Scientist: A tyrosine on one of the target's strands stands out at this site, touched by three nanobody side chains. The target is a 4Fe-4S Wbl-type domain-containing protein from Corynebacterium.

Its sequence is: MTWAARARCGGDPRPWDLDTYRTRGDAETACRLVCRGCPVIADCATDAADAGDAYVIRAGVCLWPGTAAGRQRPEDTRRLHSIAHQHRQDT

The starting nanobody is: EVQLVESGGGLVQAGGSLRLSCAASGSTLSDYSTRWYRQAPGKQRELVASISFDGRLRYVDSVKGRFTISRDNAENTLYLQMNSLKPEDTAVYYCWDIGSYYYGPNYWGQGTQVTVSS

The two are predicted to dock like this:
Amino acid sequence: MTWAARARCGGDPRPWDLDTYRTRGDAETACRLVCRGCPVIADCATDAADAGDAYVIRAGVCLWPGTAAGRQRPEDTRRLHSIAHQHRQDT
Amino acid sequence: EVQLVESGGGLVQAGGSLRLSCAASGSTLSDYSTRWYRQAPGKQRELVASISFDGRLRYVDSVKGRFTISRDNAENTLYLQMNSLKPEDTAVYYCWDIGSYYYGPNYWGQGTQVTVSS
């Protein structure tokens, strides 16, 4: 995927791994910050929703899974689609 | 450059055991969080188990007590020991590591099929 090569998280991906942060508060702060200025947010959000990613930061969203199934929550999927729509020219 | 190759799947009777392996190249598994996911036909991929970079373990509730994730840093290999297998564990199992997220269009390997018959 050529869009992935242009993402801000190229190089060291650890800031986008939710396991990096010791508290939920620190993770939520990171989710607001680490994707700012990324040129490919629409592609990232679409890919994250399609893949059902969990336990990572995608397109500025903290993707905490439900405890029972480990799957992306439906409200996060909806939010990712909304973000992709808002940023459509990033593709 | 980064490759994750899963193996160890197969057909097994309910109650049986399998050990999955994930050999990594181009990435050092101990530098990153590494995980097992699974995907059954027609379902969304779901997390099964993870080891964080600093060794914290996580399991989904449906596999706790039955599955054990481990990592051999010297062999750069991730394992999943699956005991007391159930038909609902039937899926393709994928390993994943945050470092591989960037290095290719297919962060996911081919996976390894686990089929549990009743």

Colleague: The structures and all effects on binding are computed, not measured. Numbering is sequential along each chain, with no antibody scheme, and that tyrosine is target Tyr55.

Scientist: Which way does affinity move with R58M in CDR2 and N106Y in CDR3?

Colleague: Upward, in the prediction, making this the running best. Binder Met58 keeps contact with target Tyr55 without arginine's hydrogen bond, while the new tyrosine reaches target Met1, where asparagine had no steady partner. Either substitution could be responsible.

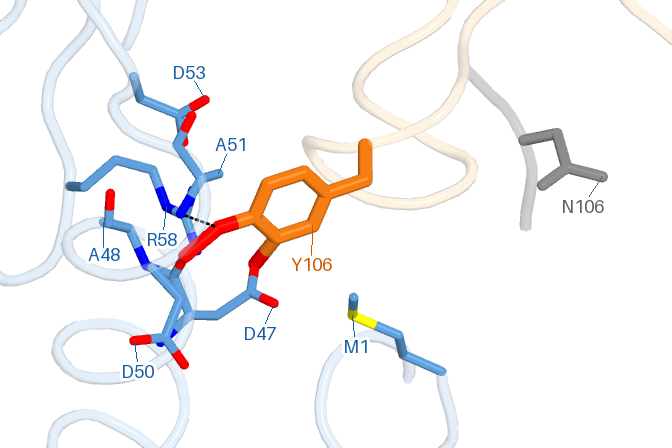
N106Y near target Met1, Asp47 and Arg58, with the old side chain gray, the new one orange and target residues blue. Only one of the repeated predictions is pictured each time, with dashes for its possible hydrogen bonds; the text follows the consensus of the predictions, so the two can differ.

Scientist: Would S52D in CDR2 strengthen the grip?

Colleague: No, predicted binding weakens sharply. The serine grazes target Asp19, and the variant cannot be placed reliably. Two neighboring carboxylates probably repel.

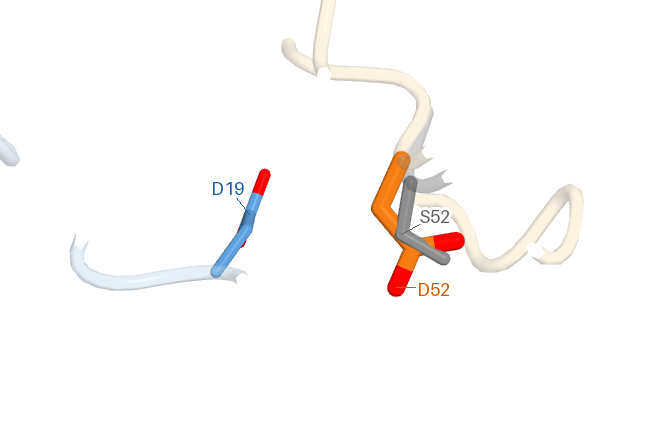
S52D beside target Asp19.

Scientist: Any binding penalty from G99T in CDR3?

Colleague: None; it's a large predicted bonus, and it carries forward. Glycine brushes target Pro13 and threonine has no steady partner, so the effect may be indirect, perhaps a stiffer loop. Elsewhere, binder Ser52 gains a hydrogen bond to target Asp19, and binder Ile98 reaches target Arg14.

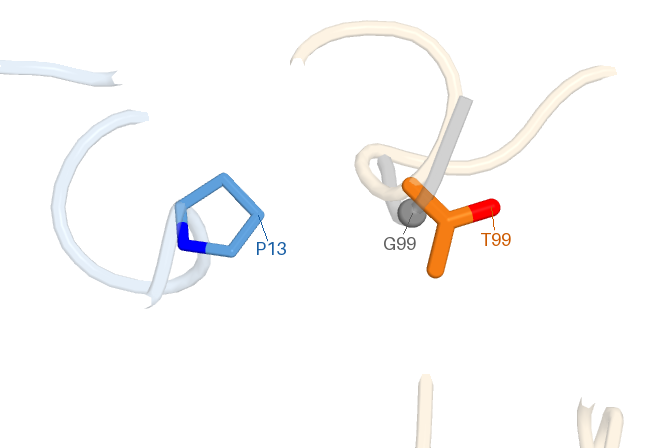
G99T near target Pro13.

Scientist: Where does affinity go with R35Y in CDR1 and Y102F in CDR3?

Colleague: Far downward, as modelled, leaving no dependable pose. Tyrosine cannot replace the arginine's salt bridge to target Asp17, a plausible cause. But the ring against target Pro13 also loses its hydroxyl, so the blame is unresolved.

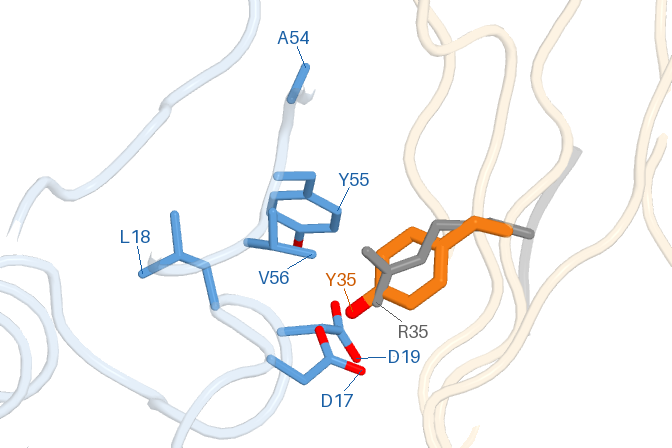
R35Y overlaid on the earlier pose, near target Asp17, Asp19 and Tyr55.

Scientist: Would I98L in CDR3 tighten binding?

Colleague: No, the computed grip is much weaker. Both isomers touch target Pro13, Arg14 and Asp17, so their own contacts don't explain it. Among other shifts, binder Tyr101 leaves target Cys9 and Pro13.

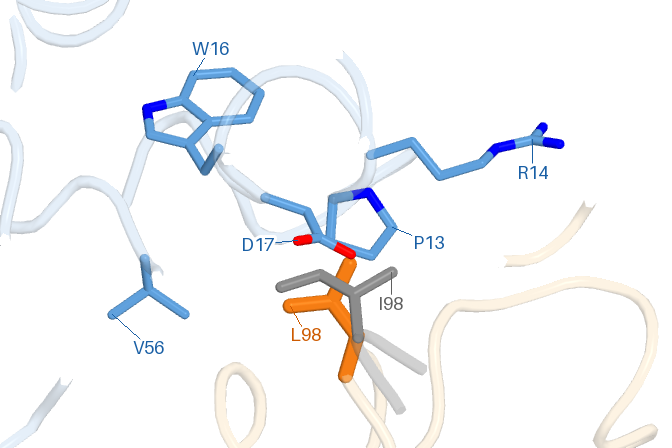
I98L against target Pro13, Arg14 and Asp17.

Scientist: Is there a penalty for T99N in CDR3?

Colleague: Yes, a predicted one. Asparagine only skims target Pro13, and the contacts with target Asp19, Ala69 and Arg14 that accompanied threonine disappear. Threonine's branched side chain may shape the loop better.

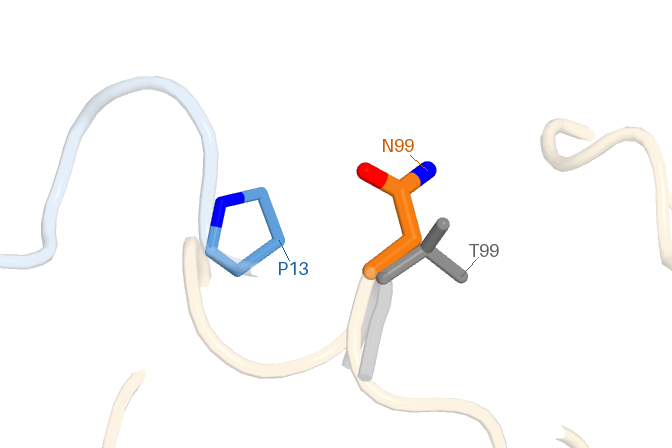
T99N near target Pro13.

Scientist: Which way does Y32F in CDR1 move affinity?

Colleague: Nowhere much, by the prediction, so the running best stays. Either ring rests on target Arg14, suggesting the hydroxyl adds little.

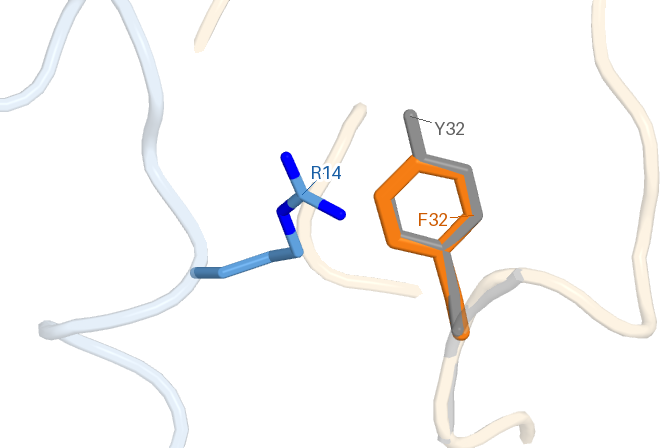
Y32F beside target Arg14.

Scientist: Would S33T in CDR1 improve the hold?

Colleague: No, it weakens modelled binding. Both residues touch and hydrogen-bond to target Asp19, so the contacts leave the extra methyl's cost unexplained.

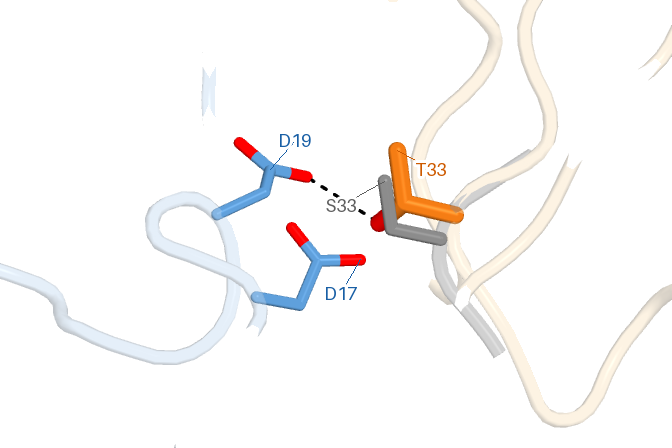
S33T near target Asp17 and Asp19.

Scientist: Any cost to pairing S50F in CDR2 with I98L?

Colleague: Yes, a large predicted cost. Phenylalanine settles on target Tyr55, which serine only grazed, but binder Leu47 loses that contact, and Leu98 misses target Arg14. Since I98L alone also fares badly, the phenylalanine's share is unclear.

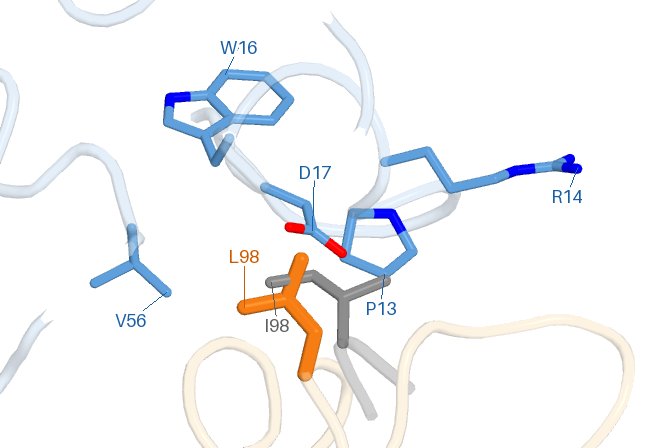
I98L near target Pro13, Arg14 and Asp17.

Scientist: How does affinity move with Y32W and S52A?

Colleague: Steeply downward, in the prediction. The larger CDR1 ring touches target Pro13 as well as Arg14, while alanine forfeits serine's hydrogen bond to target Asp19. Bulk or the missing hydroxyl could matter, although other binder residues gain bonds to that aspartate.

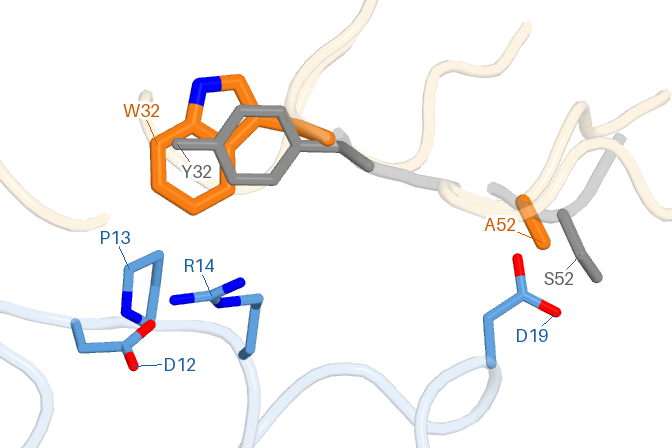
Y32W and S52A with target Pro13, Arg14 and Asp19.

Scientist: Would Y32P with Y106F strengthen the grip?

Colleague: No, it is expected to weaken greatly. Proline gives up the contact with target Arg14 and may distort CDR1. Phenylalanine gains packing against target Trp3, Ala4, Ala7 and Arg58, without rescuing the pair.

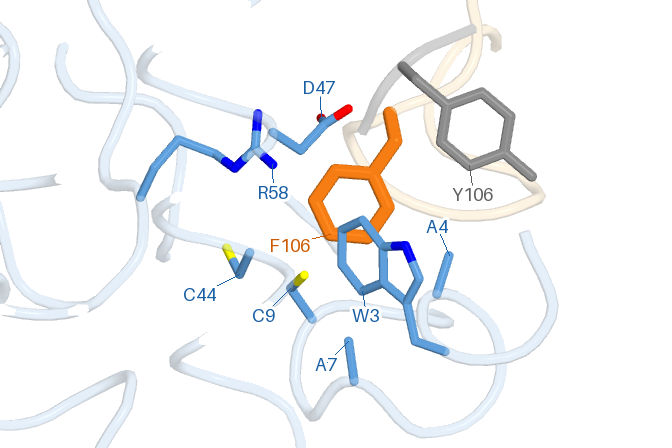
Y106F among target Trp3, Ala4, Ala7 and Arg58.

Scientist: Any penalty from P105G and Y106K in CDR3?

Colleague: Yes, a computed penalty. Glycine loses proline's packing against target Trp3 and Arg58 and may loosen the loop. Lysine forms a salt bridge with target Asp53, but nearby target Arg58 may repel it.

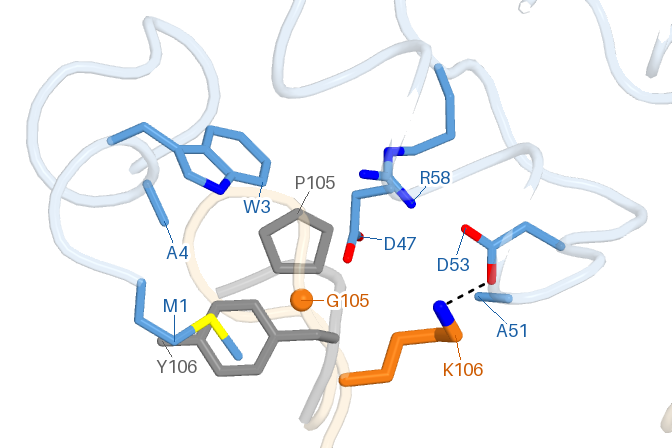
P105G and Y106K near target Trp3, Asp53 and Arg58.

Scientist: Which direction does affinity take with I98L and Y103N in CDR3?

Colleague: Far upward, as predicted, and both join the running best. Leucine keeps isoleucine's partners. Binder Asn103 touches target Gly10 and hydrogen-bonds to the backbone of target Gly11, where tyrosine had no lasting contact. Glycines leave backbone accessible, which plausibly suits a short amide. Since I98L alone hurts this same design, Y103N appears to make the difference, though whether it needs leucine is untested.

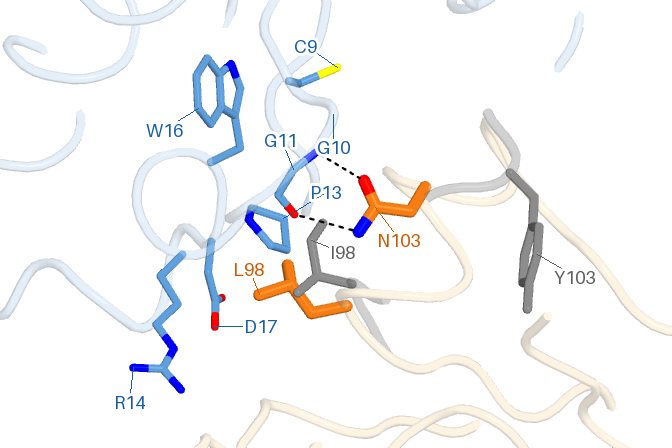
I98L and Y103N along target Gly10, Gly11, Pro13 and Arg14.

Scientist: Would F53T in CDR2 make binding firmer?

Colleague: No, predicted binding is far weaker. The ring lies against target Asp19 and Thr20, which threonine seems too short to reach. Binder Arg35 also loses its salt bridge to that aspartate.

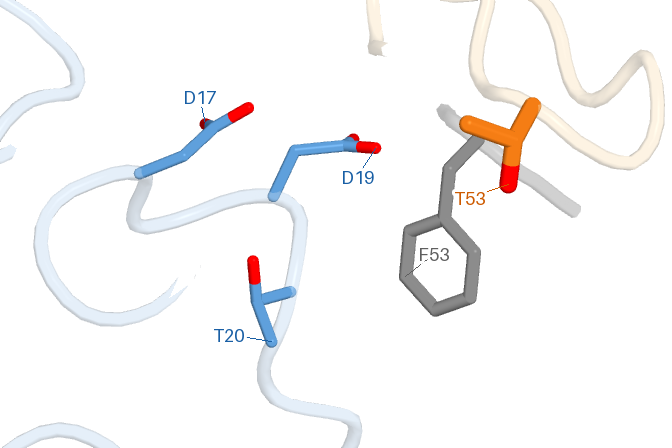
F53T near target Asp19 and Thr20.

Scientist: Any penalty from R56Q in CDR2 with L98K?

Colleague: Yes, a heavy predicted one. Glutamine drops arginine's hydrogen bond to the backbone of target Asp19. Lysine keeps only target Pro13, perhaps repelled by target Arg14, and the pose shifts. This step cannot separate the two effects.

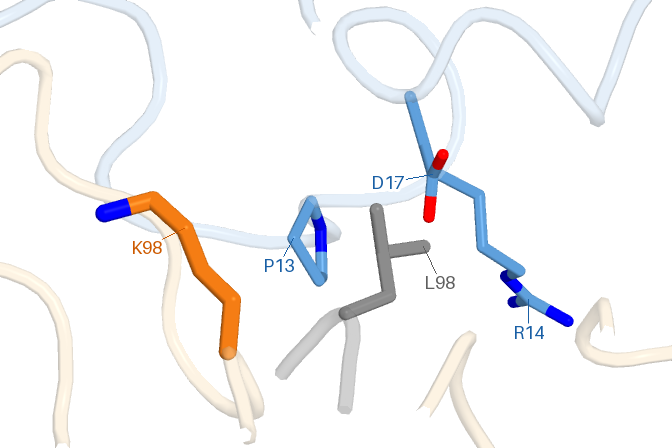
L98K near target Pro13, Arg14 and Asp17.

Scientist: Where do Y101K and Y106N in CDR3 send affinity?

Colleague: Far downward, as computed. Binder Tyr101 hydrogen-bonds to target Asp53 and Arg58; lysine instead pairs with target Asp47 and Asp53 but brings positive charge near that arginine. Asparagine loses the tyrosine's broad contact around target Trp3. The salt bridges apparently cannot make up for both rings.

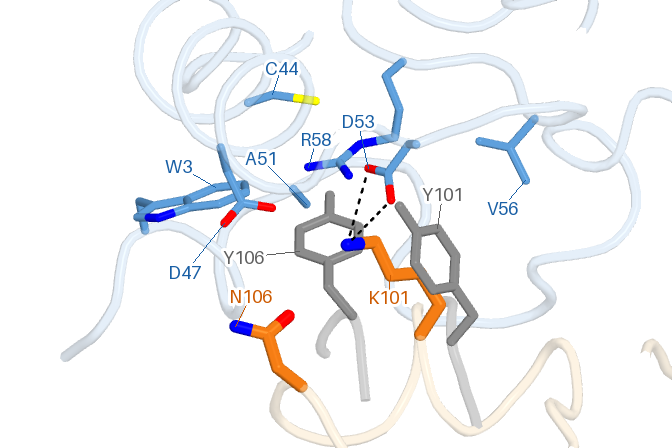
Y101K and Y106N near target Trp3, Asp47, Asp53 and Arg58.

Scientist: Would L98V with Y106F strengthen the hold?

Colleague: No, modelled binding drops sharply. Valine keeps leucine's partners, but phenylalanine loses target Met1 and Cys9, and salt bridges to target Asp19 and Asp53 vanish elsewhere. Either small trim may alter how the binder sits.

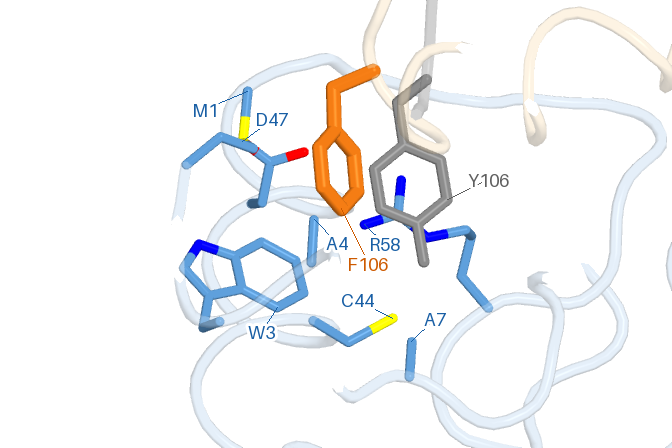
Y106F near target Met1, Trp3, Ala4 and Arg58.

Scientist: Which design comes out best overall?

Colleague: The one carrying R58M, I98L, G99T, Y103N and N106Y, predicted to bind far better than the start, with a confidently modelled interface.

Its sequence is: EVQLVESGGGLVQAGGSLRLSCAASGSTLSDYSTRWYRQAPGKQRELVASISFDGRLMYVDSVKGRFTISRDNAENTLYLQMNSLKPEDTAVYYCWDLTSYYNGPYYWGQGTQVTVSS

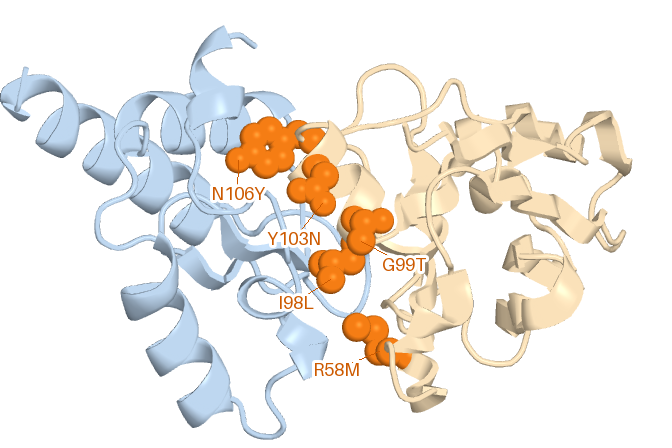
The final complex, with the target pale blue, the binder pale orange and side chains that differ from the start as orange spheres.

Scientist: So what does this target want from a binder?

Colleague: Around target Asp17 and Asp19, the predictions favor positive charge and small hydroxyl groups, supplied by binder Arg35, Ser33 and Ser52, with the Phe53 ring alongside. Target Arg14 suits tyrosine or phenylalanine at binder position 32, and target Tyr55 meets the nonpolar binder residues Leu47 and Met58.

In CDR3, they favor Thr99, Asn103 against the target's glycines, and a nonpolar residue at 98, with leucine succeeding only alongside Asn103. Binder Tyr101, Tyr102 and Tyr106 supply broad aromatic contact, though none is tested alone.

They disfavor an acid at binder position 52 and threonine at 33 or 53. On the less certain evidence of paired substitutions, they also disfavor losing binder Arg35 or placing lysine near target Arg14 or Arg58.